Fitting a small helical binder to a Peniophora But2 domain protein

A histidine, able both to form hydrogen bonds and to lie against other side chains, sits between a proline and a glycine in a loop of our target. The protein is a ubiquitin 3 binding protein But2 C-terminal domain-containing protein from an unclassified Peniophora, and the site combines several loops with strands bearing leucine and isoleucine.

The target sequence is: MRTLALTSLTVALPIIALPTTHLRRSNACPADSVLDAPSFTLLALDVADSTVARALTLSGVHNTTVLVANDTDSTPPIAFTMTKGALVSDEASSLIIPTPGGLLEFGDTTSPAAAYCDVYSTSPHGTQYPYTLGVNGDTTSLSICTSSSSNVNVVVFEPTESTSYNQSSCTPVVVHIIQ

The binder, a 69-residue helical miniprotein, starts as: NNEKEDKKELQIYLAIFMFLLRLYARKNNGGKIDDEIIEKFFEKYKDRFKGREEFFEELKKEAKKRYSQ

In silico complex, binder last:
């Protein structure tokens, strides 16, 4: 094991004669996090004002199902499970590993993307409830932004200049895993 | 300072539990939230705060305060 990226290569059996299972996420989850969690909902709290809370659901935006935020309590929450780092719902499963500026995309797939983790609380008093959603191992890189073409608020990983959402509308959030 | 961090933690849990309480009330009391529904709801979570009973009681107190006004 000889790279800093490790996960990498070569007289050690990583790749050629056997199927390699040496898969690493680009950003490792914190040490006490888990990759499996039973049924839960996702709740986003604004970093600047934790009294602003929004439930996360799935919606179609330009032929892509993505994670969106709802301002009203009238929207029923949807249930997710986490399985080996993938988010799974009855409707769709995590489709891609998000890249900077990307939306959290979901679809009908037999190979859900393992981009997520369930991270223990970062409170100094550290209860095991509630947990925080990590994306690419990071719990602080999510924002909710207004879609450029619809009246929908989308969840964005590491927001940047984009044609899909208005960067100036982006509000940093922490997403909690609520069971 | 620990007092500032404790207040932030309370605010975060309060936001989470207010969300859960609204869901609970929709299923059990026609969406109406009163002290009785709040007590029933918080009893469900009591055991998850073993060792932190004072924090849990303050959380419930804040929930009652916000809906009694």
């Amino acid at each position: 094991m000889r790279t800093l990226a490790l996960t990498s290569l070569t007289v050690a059996l990583p790749i050629i004669a056997l199927p390699t299972t040496h898969l690493r996420r680009s950003n490792a989850c914190p040490a006490d996090s888990v990759l499996d969690a039973p049924s839960f909902t996702l709740l986003a709290l604004d970093v600047a004002d934790s009294t602003v809370a929004r439930a996360l659901t799935l919606s179609g935006v330009h032929n892509t199902t993505v994670l969106v935020a709802n301002d009203t309590d009238s929207t029923p929450p949807i249930a997710f499970t986490m399985t080996k780092g993938a988010l799974v719902s009855d409707e769709a499963s995590s489709l891609i590993i998000p890249t900077p500026g990307g939306l959290l995309e979901f679809g009908d797939t037999t190979s859900p993307a393992a981009a997520y983790c369930d991270v223990y609380s970062t409170s100094p008093h550290g209860t095991q409830y509630p947990y925080t959603l990590g994306v690419n191992g990071d719990t602080t890189s999510l924002s909710i932004c207004t879609s450029s073409s619809s009246n929908v608020n989308v969840v964005v990983f590491e927001p940047t200049e984009s044609t899909s959402y208005n960067q100036s509308s982006c509000t940093p959030v922490v997403v909690h895993i609520i069971q | 300072n620990n007092e500032k961090e404790d207040k932030k933690e309370l605010q975060i849990y309060l936001a989470i539990f207010m969300f859960l309480l609204r869901l609970y009330a929709r299923k059990n009391n026609g969406g109406k939230i009163d002290d009785e529904i709040i007590e029933k709801f918080f009893e469900k979570y009591k055991d998850r705060f073993k060792g932190r009973e004072e924090f849990f009681e303050e959380l419930k107190k804040e929930a009652k305060k916000r809906y009694s006004q």

All structures here are computer models, and every effect on binding is predicted from them rather than measured.

At the outset, the binder's first helix lays I12, A15, I16, F19 and L20 across the target's strands, around L43, L45 and I178. Binder D6, E9, Y13 and R52 meet the target loop running from S123 to P130. Each mutant is compared with the parent sequence, meaning the best design up to that point.

We begin with Y13Q/F17D, for which binding is predicted to worsen. Binder Y13 lies against target Y129 and P130 and hydrogen bonds to the Y129 backbone. Glutamine bonds to target T127 instead and leaves P130, while D17 adds a bond to target Y129. The new polar contacts may be poor payment for the lost ring.

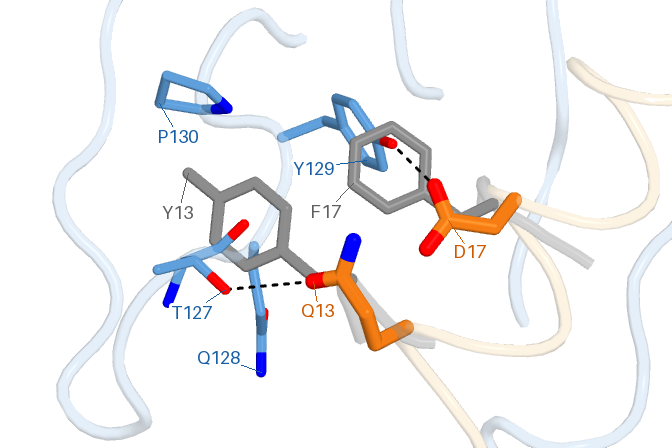
Y13Q/F17D near target T127, Y129 and P130, with old side chains in gray, new ones in orange and target residues in blue. Dashes in these pictures mark polar contacts in a single prediction; the text follows the consensus of the predictions, so the two can differ.

The affinity of D6I/E9N is estimated to be far lower than the parent's. Binder D6 and E9 hydrogen bond to target H125 and S123, respectively. Isoleucine cannot make such a side-chain bond and asparagine has less reach, but the mutant cannot be placed reliably, so its contacts are unknown.

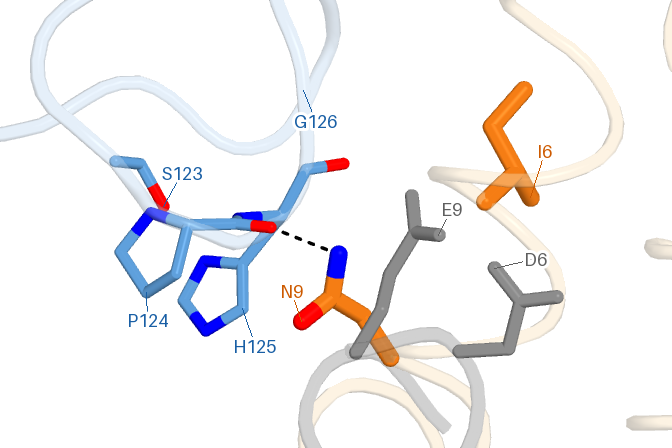
D6I/E9N beside target S123, P124 and H125.

Versus the parent, A15T/L20I is probably the stronger binder. Binder A15 touches only target L45. Threonine keeps that contact, reaches target S50 and T51, and hydrogen bonds to the S50 backbone, which seems to suit a spot where a greasy strand meets a polar loop. Binder I20 meets target I178 as leucine did. Both mutations enter the parent sequence.

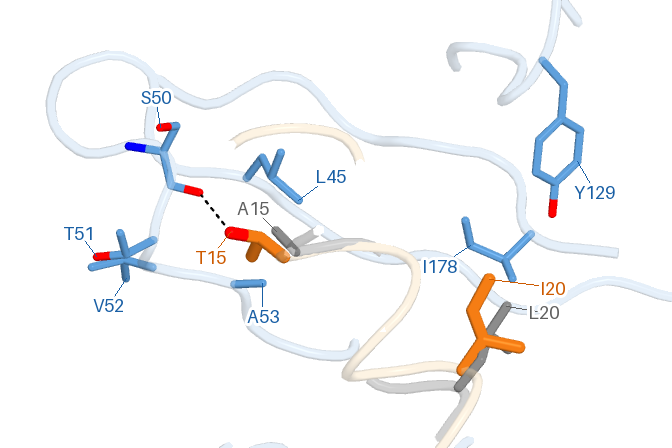
A15T/L20I with target L45, S50, T51 and I178.

With F17L/R48S, predicted binding holds about level. Binder F17 and R48 both rest against target Y129 in the current parent. Leucine loses that contact and serine only grazes target T127, while binder I12 picks up Y129. Neither large side chain looks essential, and the parent stays.

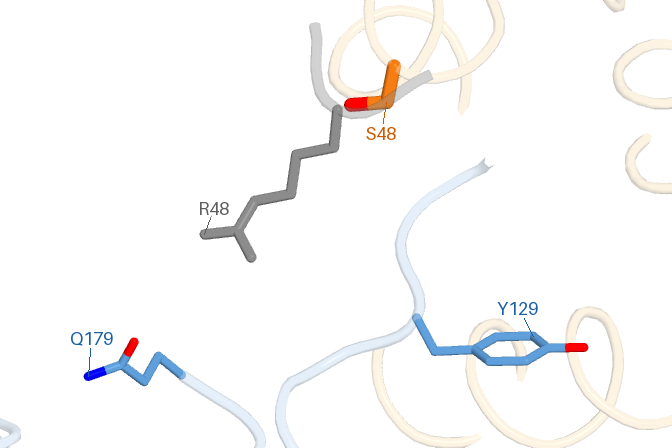
R48S near target Y129 and Q179.

For T15I/Y45K, the estimated affinity falls far below the parent's. Binder I15 touches target T51 but gives up L45 and the bond to the S50 backbone. In the second helix, binder K45 trades tyrosine's contact with target Y129 for a bond to the Q179 backbone. Binder I12 and I16 also lose strand contacts, so the helix may sit less snugly.

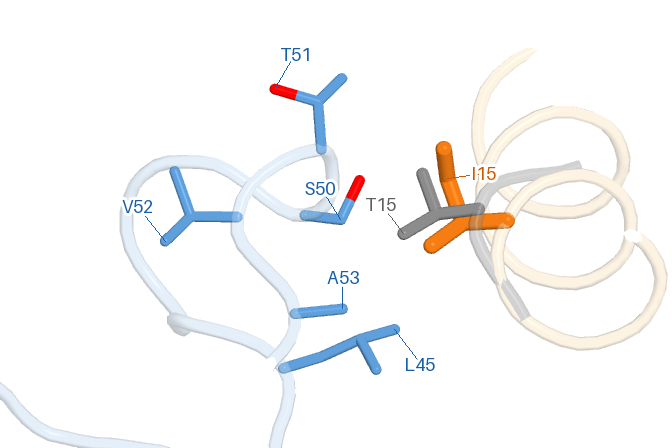
T15I among target L45, S50, T51 and A53.

F19H/R52L probably binds about as well as the parent and is not kept. Binder H19 still meets target L43 and T72, though no longer A55. Binder L52 loses arginine's hydrogen bond to target T127 but lies along H125, G126 and T127. Both swaps may be tolerated, or their effects may cancel.

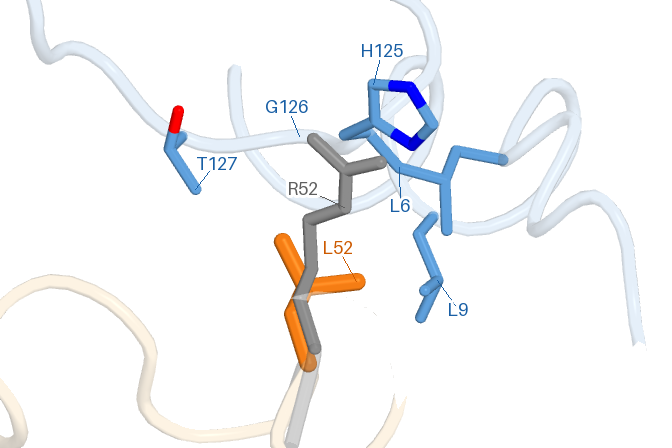
R52L near target H125, G126 and T127, with the old binder laid onto the new pose.

Next is K4E/R52D, where binding is predicted to improve. Binder position 4 stays clear of the target with either residue. At binder position 52, arginine touches target H125 and bonds to T127, whereas aspartate bonds to H125 itself. A carboxylate is a natural partner for histidine, though both mutations also make the binder more negative, which could matter. The pair is carried forward.

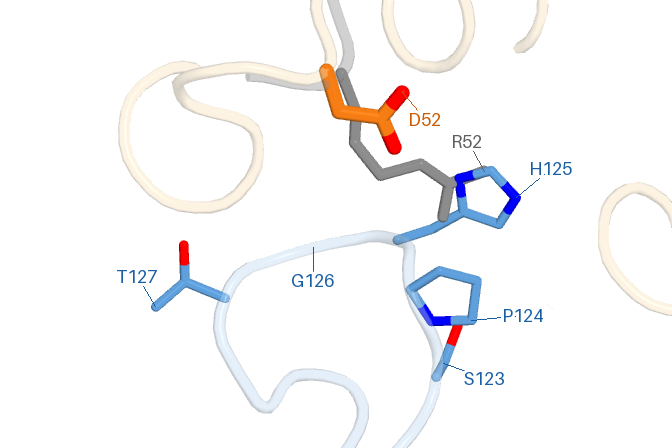
R52D beside target H125 and T127.

The estimated affinity of R22H/F49N is much lower than that of this new parent. Binder R22 only brushes target T72 and D73, and histidine loses even that. Binder F49 covers target G126, whose lack of a side chain lets a ring come close, while asparagine makes no lasting contact. Binder R48 also loses its bonds to target T127 and Y131, suggesting a looser second helix.

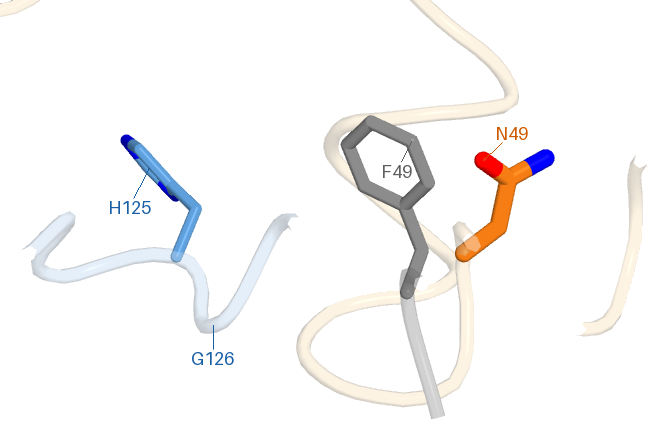
F49N near target H125 and G126.

Compared with the parent, F19R/R26Q is likely the weaker binder. Binder F19 spans target L43, A55, T72 and I178. Arginine keeps L43 and forms a salt bridge with target D73, but abandons the rest of this largely nonpolar patch, which may favor a ring. Binder Q26 loses arginine's faint contact with target T72 and D73.

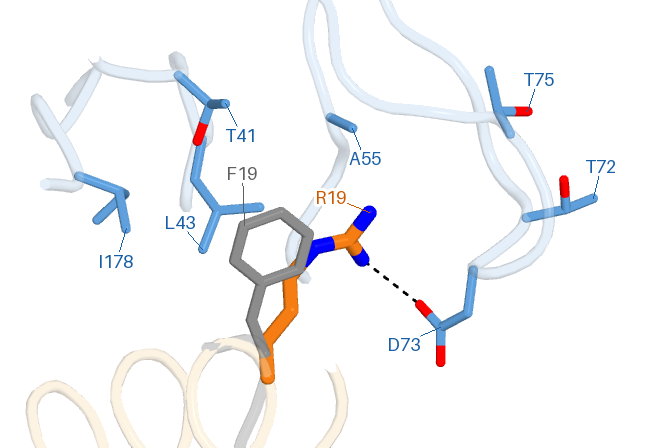
F19R among target L43, A55, T72, D73 and I178.

K8R/Q11F is predicted to weaken binding. Binder K8 skims target S50, and arginine drifts clear. Binder Q11 rests against target S50 and T51, while phenylalanine only grazes S50. These small changes at the rim do not clearly explain the result.

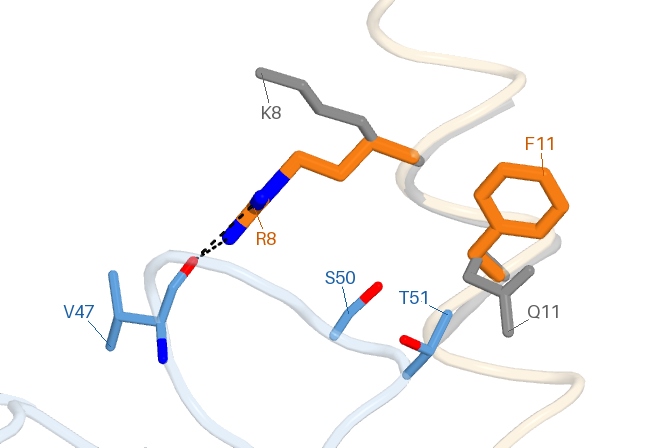
K8R/Q11F beside target S50 and T51.

The computed affinity of E9K/L23M is below the parent's. Binder E9 bonds to target S123 and touches H125, but lysine does neither, and binder Y13 and R48 lose bonds to the same loop. Binder M23 meets target P77 just as leucine does, so the charge reversal is the likelier cause.

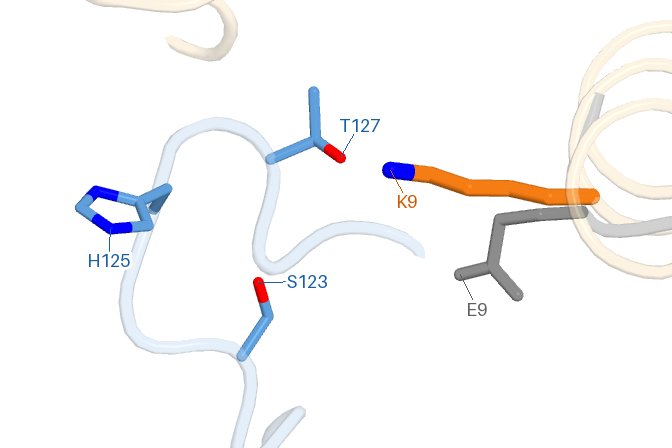
E9K near target S123, H125 and T127.

Set against the parent, I16E/R26Y is probably a far weaker binder. Binder I16 nestles among target L45, P130 and H176, while binder R26 is peripheral. The mutant has no trustworthy pose to inspect, but burying a carboxylate in isoleucine's place would plausibly be costly.

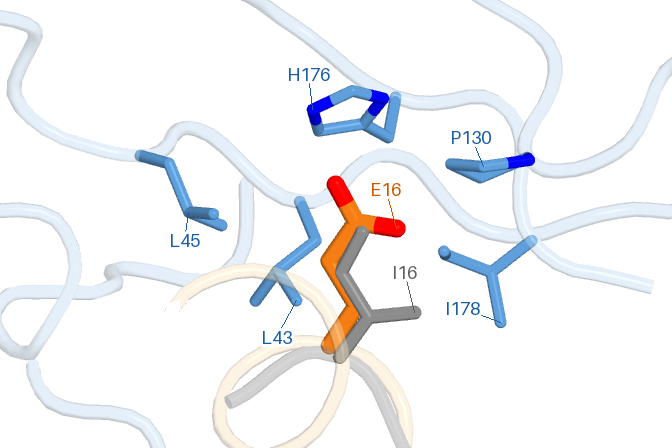
I16E among target L45, P130 and H176, with the mutant laid onto the parent's pose.

For R48K/F55V, the prediction is poorer binding. Binder K48 keeps contact with target Y129 but loses arginine's bonds to T127 and Y131. In the third helix, binder F55 leans on target H125, which valine does not reach. Since the earlier mutant with serine at 48 held level, the missing ring may matter more.

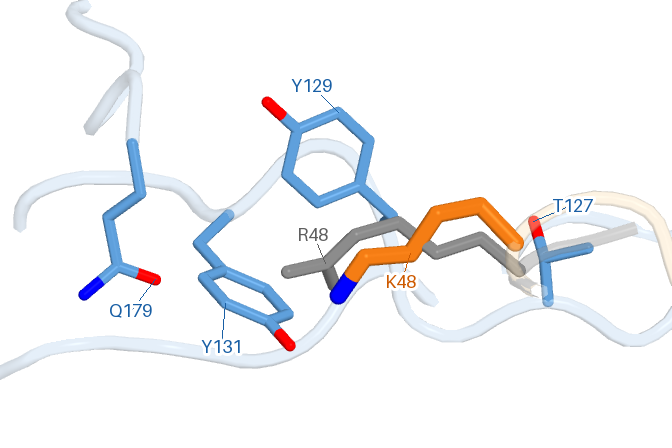
R48K near target T127, Y129 and Y131.

T15V/D47N has a lower estimated affinity than the parent. Valine matches threonine's shape but lacks its hydroxyl, and binder V15 loses both the bond to the target S50 backbone and the contact with L45. Binder position 47 just brushes target T127 either way. Together with the isoleucine mutant, this points to a role for the hydroxyl.

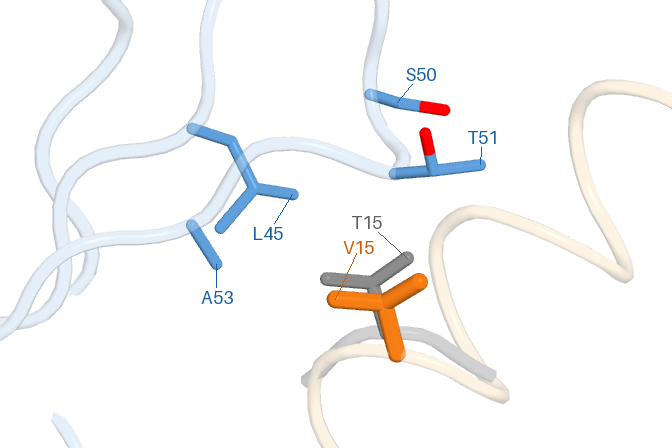
T15V with target L45, S50, T51 and A53.

Relative to the parent, I12M/R26F probably binds far more weakly. Binder I12 lightly touches target L45, S50 and H176, and binder R26 skirts target T72 and D73. No dependable pose emerges, and such light contacts do not explain so large a drop. This mutant shares an aromatic at 26 with I16E/R26Y, so that position may contribute to both results.

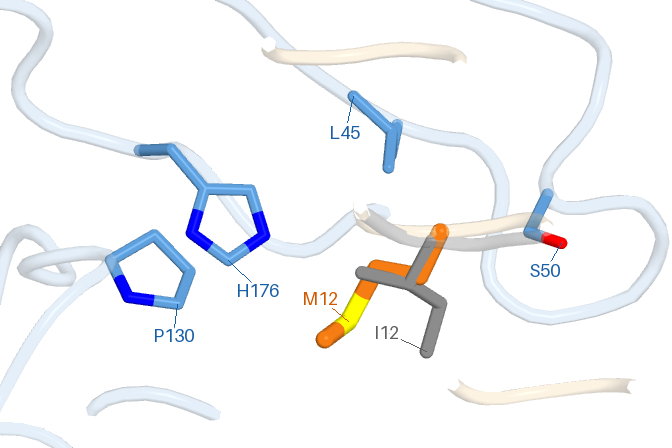
I12M near target L45, S50 and H176, with the mutant laid onto the parent's pose.

Under Q11F/R48V, predicted binding barely moves, and the parent stands. Binder F11 again only grazes target S50, so it need not have caused the earlier decline. Binder V48 loses the bond to target Y131 but still touches Y129 and bonds to T127 through its own backbone, which may be why arginine is replaceable.

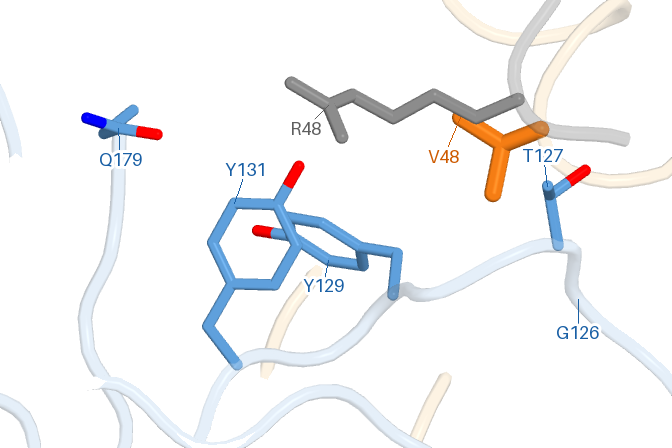
R48V near target T127, Y129 and Y131.

The affinity of Y13F/R22K is estimated to exceed the parent's. Binder F13 gives up tyrosine's hydrogen bonds to target S123 and the H125 and Y129 backbones, yet keeps its ring against H125, Y129 and P130 and adds G126. Binder K22 turns arginine's glancing contact into a salt bridge with target D73. Either change could supply the gain, and both are kept.

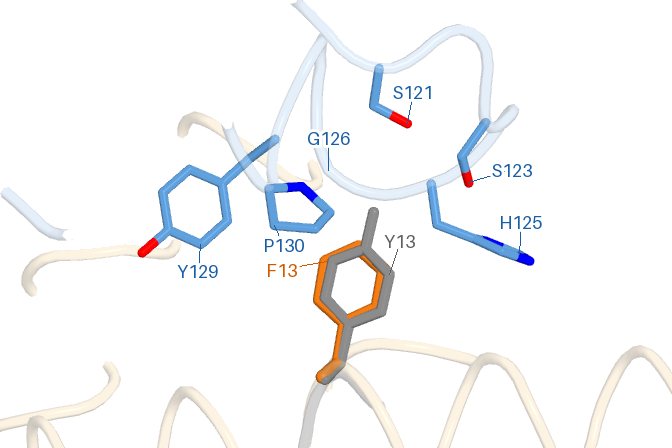
Y13F among target S123, H125, G126, Y129 and P130.

The best design overall thus carries K4E/Y13F/A15T/L20I/R22K/R52D. It has a confidently modelled interface and is predicted to bind far better than the start.

Its sequence is: NNEEEDKKELQIFLTIFMFILKLYARKNNGGKIDDEIIEKFFEKYKDRFKGDEEFFEELKKEAKKRYSQ

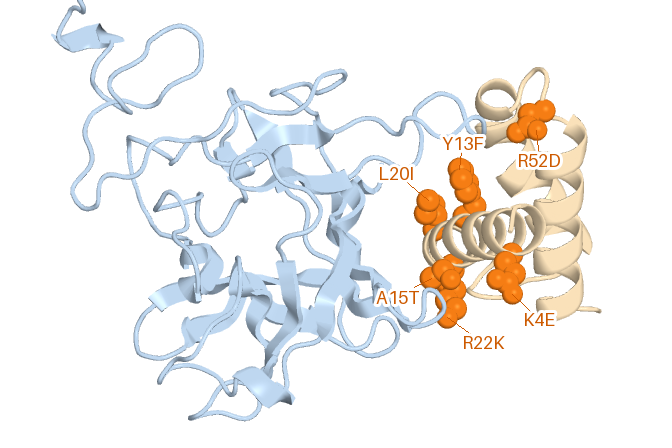
The final complex, with the target in pale blue, the binder in pale orange and side chains that differ from the start as orange spheres.

What does this target want? Mutations came in pairs, so each preference is an inference. The predictions favor a nonpolar face on the binder's first helix, with I12, I16, F19 and I20 over target L43, L45, H176 and I178, and with T15 offering a hydroxyl to the target S50 backbone. Around the target's H125 loop, they favor rings at binder positions 13, 49 and 55 and acids at 9 and 52. A lysine at binder position 22 suits target D73, while binder positions 17 and 48 look more forgiving.

The same predictions argue against charges at binder positions 16 and 19, valine or isoleucine at 15, lysine at 9, glutamine at 13 and aromatics at 26, and against removing the rings that flank the target's histidine loop.